# Minibinder design against a Pyricularia Cyanovirin-N domain-containing protein

Target sequence: MQFKTIVVSLGLFALHASATRYCQVELHADGGMGWIKLQDAILVRPGRAGKFLTDEYTVNLRTDSACNIKGKTLEGRFDYEDWKLTSIMVDV

Starting binder sequence: QRREAEEEAYLSERERKLRRIIRRLLRREARKLGNPEKFLNLLDEVIEEFIEAYKESGDFEKVLRAFVRKYLERN

Co-folded model of the target and the binder:
Amino acid sequence: MQFKTIVVSLGLFALHASATRYCQVELHADGGMGWIKLQDAILVRPGRAGKFLTDEYTVNLRTDSACNIKGKTLEGRFDYEDWKLTSIMVDV
Amino acid sequence: QRREAEEEAYLSERERKLRRIIRRLLRREARKLGNPEKFLNLLDEVIEEFIEAYKESGDFEKVLRAFVRKYLERN
């Protein structure tokens, strides 16, 4: 009885998770010959905060419900003159 | 002549930015692998080789992974 209930619940969670929306955020620097992605993208819940964390710097950011970047801060040693964040909504 | 000098200065600035990014990313990869001495031996020739590969492929991440394997994991 308990085991069968767990299996049904797991199937329901998998279906719900497959419909979950995220903001795929990337950090880029201008390399003079194009924008270069500095590290792996992160997934941020819409309307939530996220960060890129390395041993050299931290980039904090916030998203809105449409995955727009609404705020960003930079801490540490970030030796890139021109940089940007990109964000697109994805289903995961 | 003046236009040529200004164009050459502009192109030099673009390549300097690119070299800085490449050098920093390779340094970070070497630290991740616990092998910082391999990064200290990355000469300008390796950076130039990287740039040529990037110009040829157009895929920075692919070149970065290949160079990490070639120079940072090699005996």
């Amino acid at each position: 009885m308990q085991f069968k209930t767990i299996v049904v619940s797991l199937g329901l969670f998998a279906l719900h998770a497959s419909a979950t929306r995220y903001c795929q955020v990337e950090l880029h620097a201008d390399g003079g010959m194009g924008w270069i992605k500095l590290q792996d993208a992160i997934l941020v819940r819409p309307g939530r905060a996220g960060k890129f964390l390395t041993d050299e710097y931290t980039v904090n950011l916030r998203t809105d419900s449409a995955c727009n970047i609404k705020g960003k801060t930079l801490e540490g040693r970030f030796d890139y003159e021109d940089w940007k964040l990109t964000s697109i909504m994805v289903d995961v | 002549q003046r236009r040529e000098a200004e164009e050459e200065a502009y192109l030099s600035e673009r390549e300097r930015k690119l070299r800085r990014i490449i050098r920093r990313l390779l340094r970070r990869e070497a630290r991740k692998l616990g092998n910082p001495e391999k990064f200290l031996n990355l000469l300008d020739e390796v950076i130039e080789e990287f740039i040529e590969a990037y110009k040829e492929s157009g895929d920075f991440e692919k070149v970065l992974r290949a160079f990490v394997r070639k120079y940072l994991e090699r005996n």

All structures and effects here are computed, by comparing predicted interfaces, and none is measured.

## Contacts around target G32 and M33

The variant L18V+R31T+F60L underperforms the starting design in silico by a wide margin. In the starting binder, L18 (helix 2) rests on target M33, R31 (helix 2) forms salt bridges with target D55 and E56, and F60 (helix 4) lies against target I36. Shrinking the hydrophobic side chains and removing the charge leaves no reliable model of the complex, and the cause cannot be narrowed to one substitution.

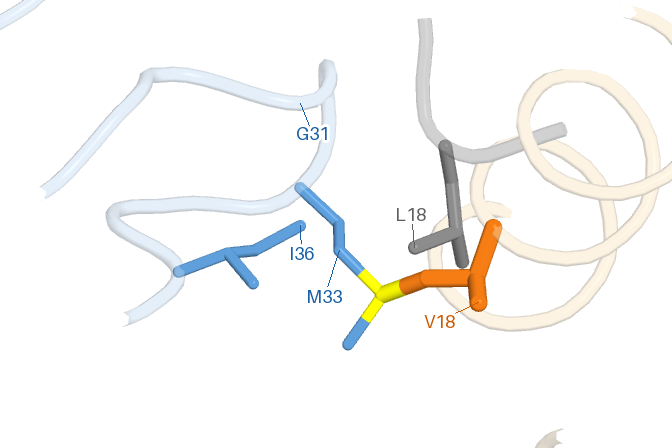
L18V beside target G31, M33 and I36, with the old side chain in gray, the new one in orange and target residues in blue. Dashes in these pictures mark polar contacts in a single prediction; the description keeps to bonds found in a majority of the models.

With R14S, predicted affinity rises. R14, on helix 2, hydrogen-bonds to the backbone of target G32. Serine gives up that bond but stays against G32, while binder Y54 gains contact with target I36. A short side chain may let the binder settle better against this loop. The variant becomes the parent sequence.

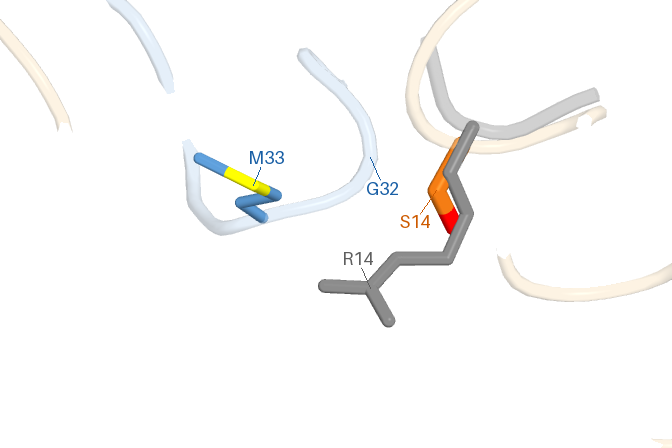
R14S beside target G32 and M33.

L18Q+Y54W+E61L is a much poorer predicted binder. It makes position 18 polar beside target M33, enlarges the helix 3 ring that touches target M33 and I36, and removes the salt bridge from E61 (helix 4) to target K37. Any of these could explain why the binder is no longer placed with confidence.

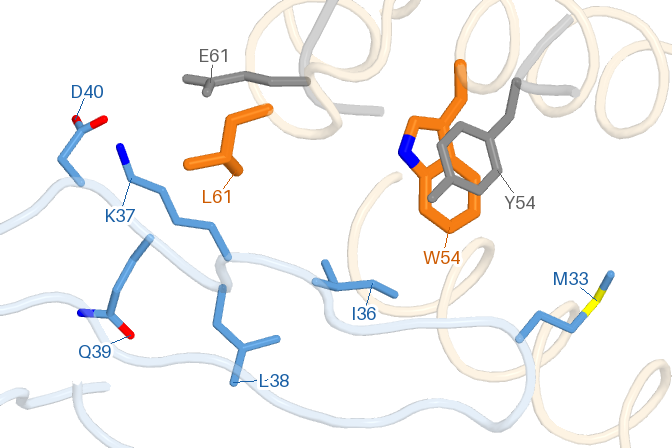
E61L and Y54W with target M33, I36, K37, L38 and D40.

## Helix 2 and the surface around target E56

R24M weakens the modelled interaction. R24 forms salt bridges with target E56 and D79 and lies along target Y80. Methionine trades these for nonpolar contact with target E56, Y57 and F78, and binder I21 loses touch with target Y80. In this setting, the new packing apparently does not repay the lost charge pairs.

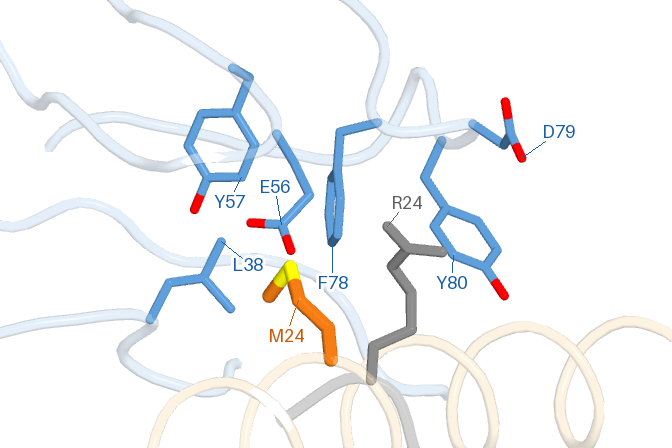
R24M among target L38, E56, Y57, F78, D79 and Y80.

Predicted affinity also falls with R28N+F60M+E61K. Binder R28, on helix 2, hydrogen-bonds to the backbone of target L38, whereas asparagine bonds to target E56 and R77. M60 touches target I36 and Y80, and K61 cannot pair with the like-charged target K37. The binder shifts, taking I21 away from target A29 and I36, so the loss may reflect the new position as much as any one side chain.

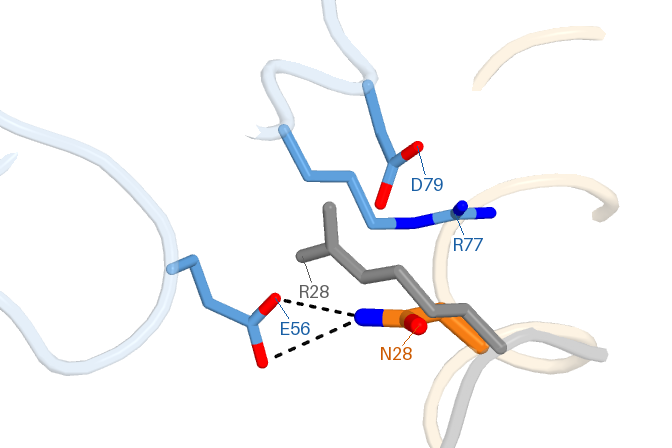
R28N near target E56, R77 and D79, with the old binder superimposed on the new pose.

R28M on its own underperforms the parent sequence in silico. The hydrogen bond to the target L38 backbone disappears, and methionine only grazes target T54 and Y57. It seems to give up a polar anchor for very little packing.

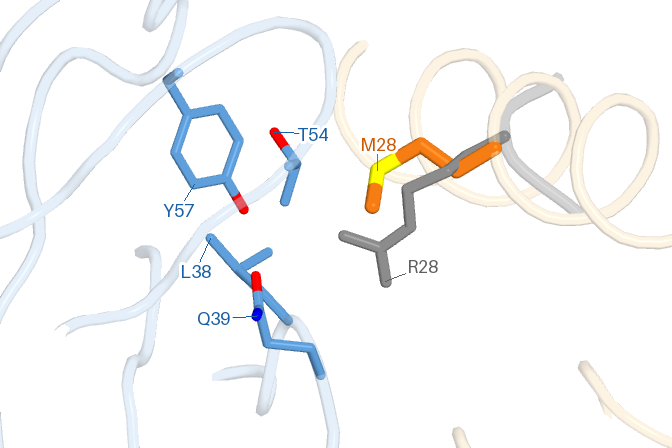
R28M near target L38, Q39, T54 and Y57.

R24M+R28M+K62A outperforms the parent sequence in silico. M24 now reaches target L38 as well as E56, Y57 and F78, and M28 sits firmly against target T54, E56 and Y57. Each methionine is unfavorable alone, but one helical turn apart they plausibly form a continuous nonpolar surface that neither can make beside an arginine. Position 62, on helix 4, has no steady target contact before or after, and its contribution is not isolated. All three substitutions are carried forward.

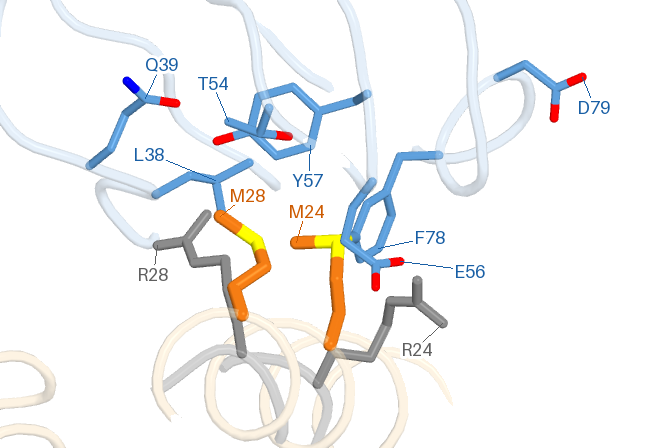
R24M and R28M with target L38, T54, E56, Y57, F78 and D79.

## Helix 2, the binder loops and helix 4

The modelled interaction gets far weaker with S14L+K17F+I21L, and no dependable pose emerges. On helix 2 of the parent sequence, S14 skims target G31 and G32, K17 pairs with target D82, and I21 fits against target A29 and I36. Added bulk, a lost salt bridge and a differently branched side chain are all possible causes.

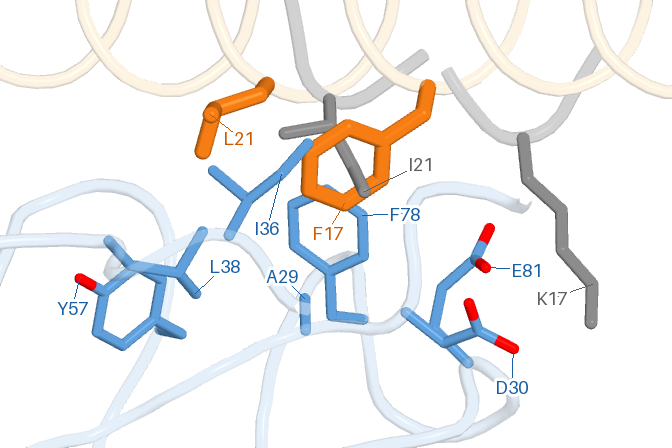
I21L and K17F near target A29, D30, I36, F78 and E81, with the variant superimposed on the parent pose.

Y10G+N35V is a better predicted binder. Both positions lie in binder loops, and neither holds a steady target contact in either form. Elsewhere, binder R20 gains a hydrogen bond to the target R77 backbone, while binder R27 loses both a salt bridge to target E56 and an unfavorable approach to R77. The effect may be indirect, through the seating of helix 2, and cannot be assigned to either substitution. This variant is the new parent sequence.

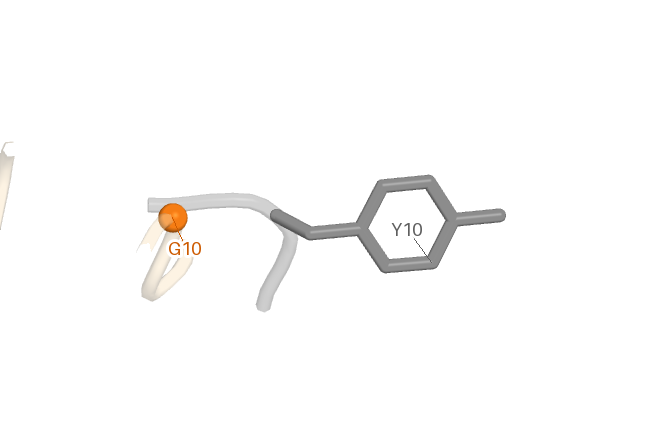
Y10G, with no target residue near enough to be drawn.

Predicted affinity falls sharply for M28P+F60T, which yields no trustworthy complex. Proline removes the methionine lying on target T54, E56 and Y57 and is likely to distort helix 2. Threonine puts a small polar group where F60 covers target I36.

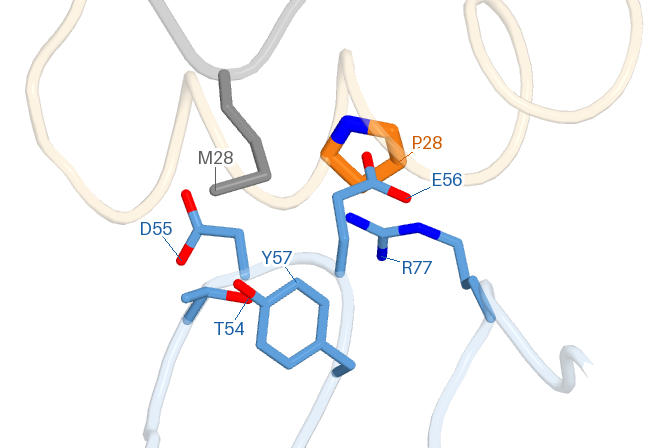
M28P near target T54, D55, E56, Y57 and R77, with the variant overlaid on the parent pose.

I21Y+M28R+E61Q underperforms badly in silico, and its placement is uncertain. Binder I21 is enclosed by target A29, I36, F78 and Y80, which may leave too little room for tyrosine. The variant also breaks up the methionine pair and removes the charge facing target K37.

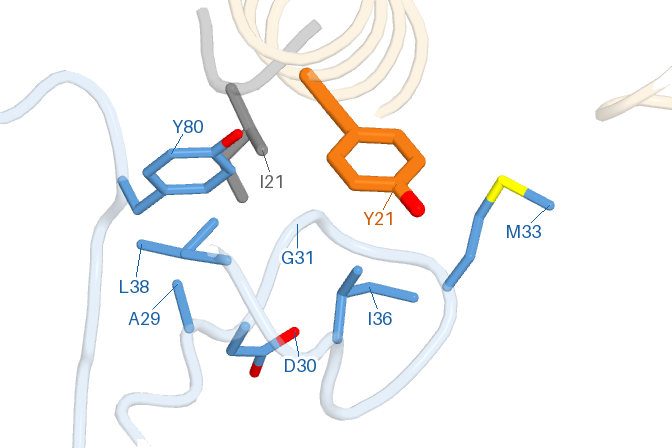
I21Y among target A29, G31, M33, I36, L38 and Y80.

L25E+F60L+E61L makes the modelled interaction much weaker. L25, on helix 2, lies against target L38. Glutamate keeps that contact and adds hydrogen bonds to target Q39, Y57 and Y80, but burying a charge there may cost more than the bonds return. L60 still touches target I36, and L61 exchanges the target K37 salt bridge for contact with L38, Q39 and D40. New contacts do not guarantee a better predicted interface.

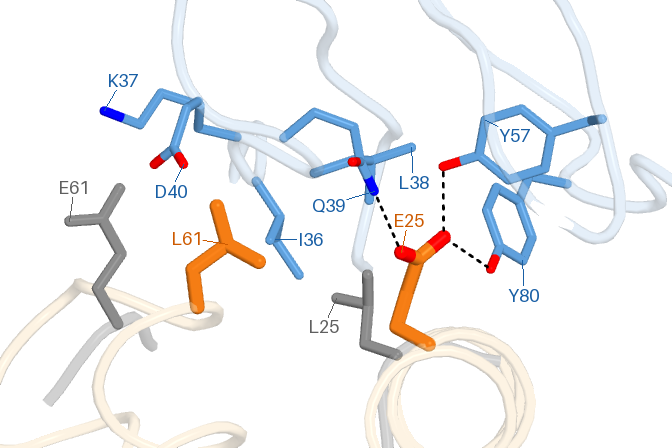
L25E and E61L with target K37, L38, Q39, D40, Y57 and Y80.

R20M+M28R+R31M is a poorer predicted binder. M20 touches target F78 but loses the arginine's salt bridge to target D79 and hydrogen bond to the R77 backbone. M31 hardly reaches target D55 and gives up a salt bridge to E56. The restored R28 bonds to target L38, E56 and Y57 without making up the difference. This fits the idea that M24 does better beside M28, though the other substitutions confound the comparison.

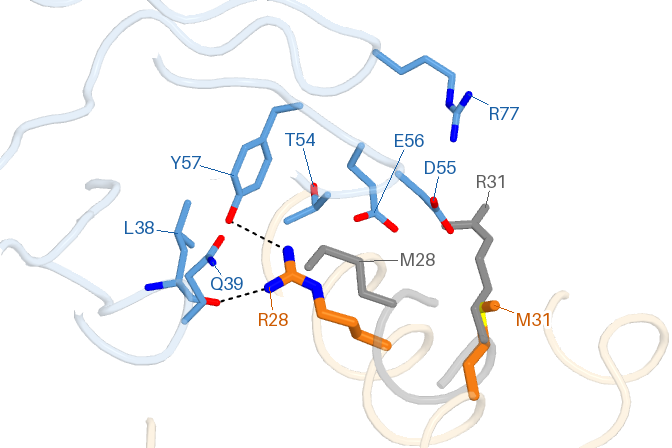
M28R and R31M near target L38, D55, E56, Y57 and R77.

## Packing around target M33, I36 and L38

Y54A lowers predicted affinity steeply. The tyrosine on binder helix 3 leans on target M33, and alanine makes no lasting target contact. Binder R20 also loses its hydrogen bond to the target R77 backbone. So large an effect suggests that the ring both covers M33 and helps support the binder's own helices.

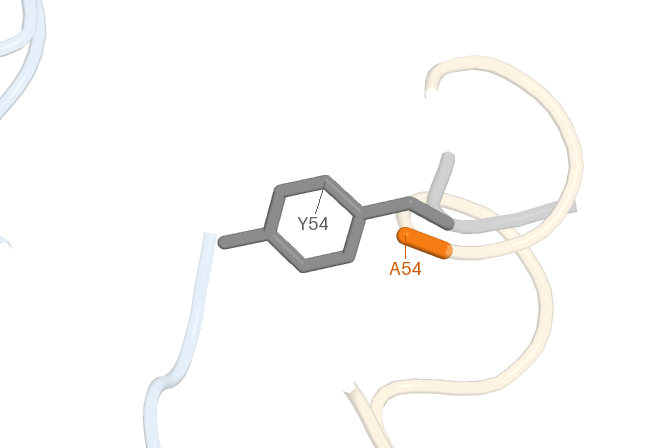
Y54A with the old binder superimposed on the new pose and no target residue near enough to be drawn.

M24F+K55A+F60A is a far poorer predicted binder, with no convincing pose. A rigid ring replaces the flexible methionine between target L38, E56, Y57 and F78. The alanines remove the side chains by which binder K55 (helix 3) meets target M33 and F60 meets target I36. Crowding and lost packing are both plausible.

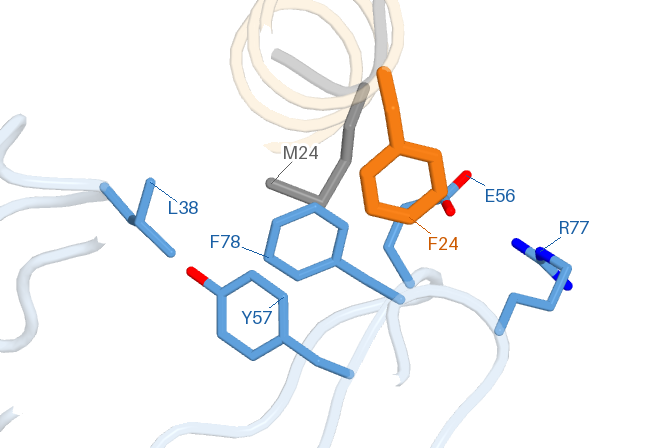
M24F near target L38, E56, Y57, R77 and F78, with the variant overlaid on the parent pose.

With R20M+I21M, the modelled interaction weakens greatly and the binder cannot be reliably placed. Position 20 loses its polar links to target R77 and D79, and an unbranched chain replaces isoleucine among target A29, I36, F78 and Y80. The earlier variant containing R20M keeps a pose, which casts suspicion on I21M without isolating it.

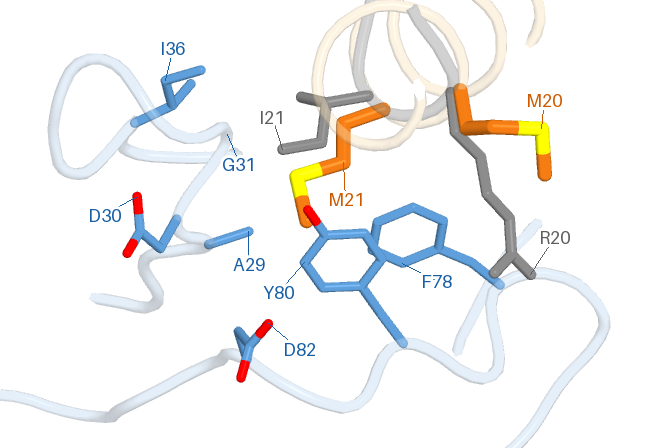
I21M and R20M near target A29, I36, F78, Y80 and D82, with the variant superimposed on the parent pose.

L25I underperforms heavily in silico. Isoleucine still touches target L38. Elsewhere, binder R20 loses its salt bridge to target D79, binder R31 gains one to target D55, and binder E37 comes close to that same acidic residue. These contacts do not clearly explain so large a drop, but branching next to the backbone may alter how helix 2 sits.

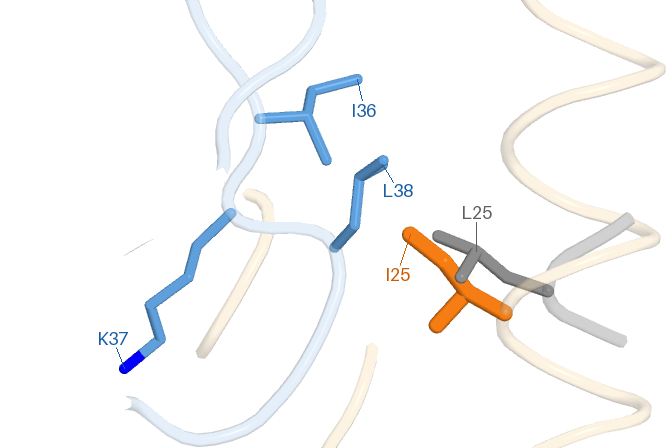
L25I beside target I36, K37 and L38.

Predicted affinity drops far below that of the parent sequence with L18S+L25F, and the model finds no secure arrangement. Serine removes the leucine now resting on target G31, while phenylalanine adds bulk against target L38. Either could unseat helix 2.

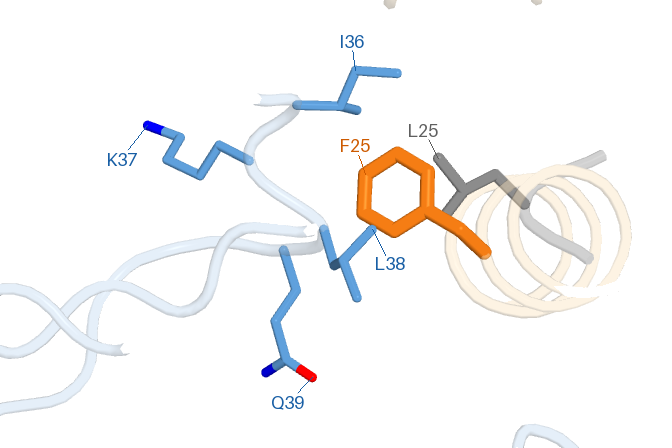
L25F near target I36, K37, L38 and Q39, with the variant overlaid on the parent pose.

## The whole interface

The best design carries Y10G+R14S+R24M+R28M+N35V+K62A. It far outperforms the starting design in silico, and its interface is predicted with confidence.

Final binder sequence: QRREAEEEAGLSESERKLRRIIRMLLRMEARKLGVPEKFLNLLDEVIEEFIEAYKESGDFEAVLRAFVRKYLERN

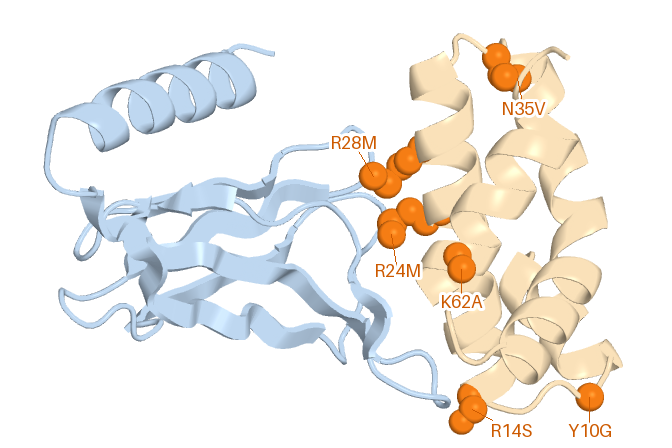
The final complex, with the target in pale blue, the binder in pale orange and side chains that differ from the start as orange spheres.

The predictions favor a nonpolar stripe along binder helix 2. L18 meets target G31, I21 fits among target A29, I36, F78 and Y80, and L25 meets target L38. M24 and M28 cover the target surface around E56 and Y57, and are favored together but not singly. Beside the stripe, binder Y54 and K55 cover target M33, and binder F60 covers target I36. Single substitutions give the clearest support for leucine over isoleucine at 25, tyrosine over alanine at 54, and serine over arginine at 14.

Complementary charges line the edge: binder K17 with target D82, R20 with D79, R31 with E56, and E61 with K37. The evidence for keeping these, like that for L18, I21, K55 and F60, comes only from combined substitutions.

The predictions argue against reshaping I21 or L25, shrinking the aromatic side chains at 54 and 60, burying a charge in the stripe, or placing proline in helix 2. They favor closely fitted hydrophobic side chains at the center, with the surrounding salt bridges left in place.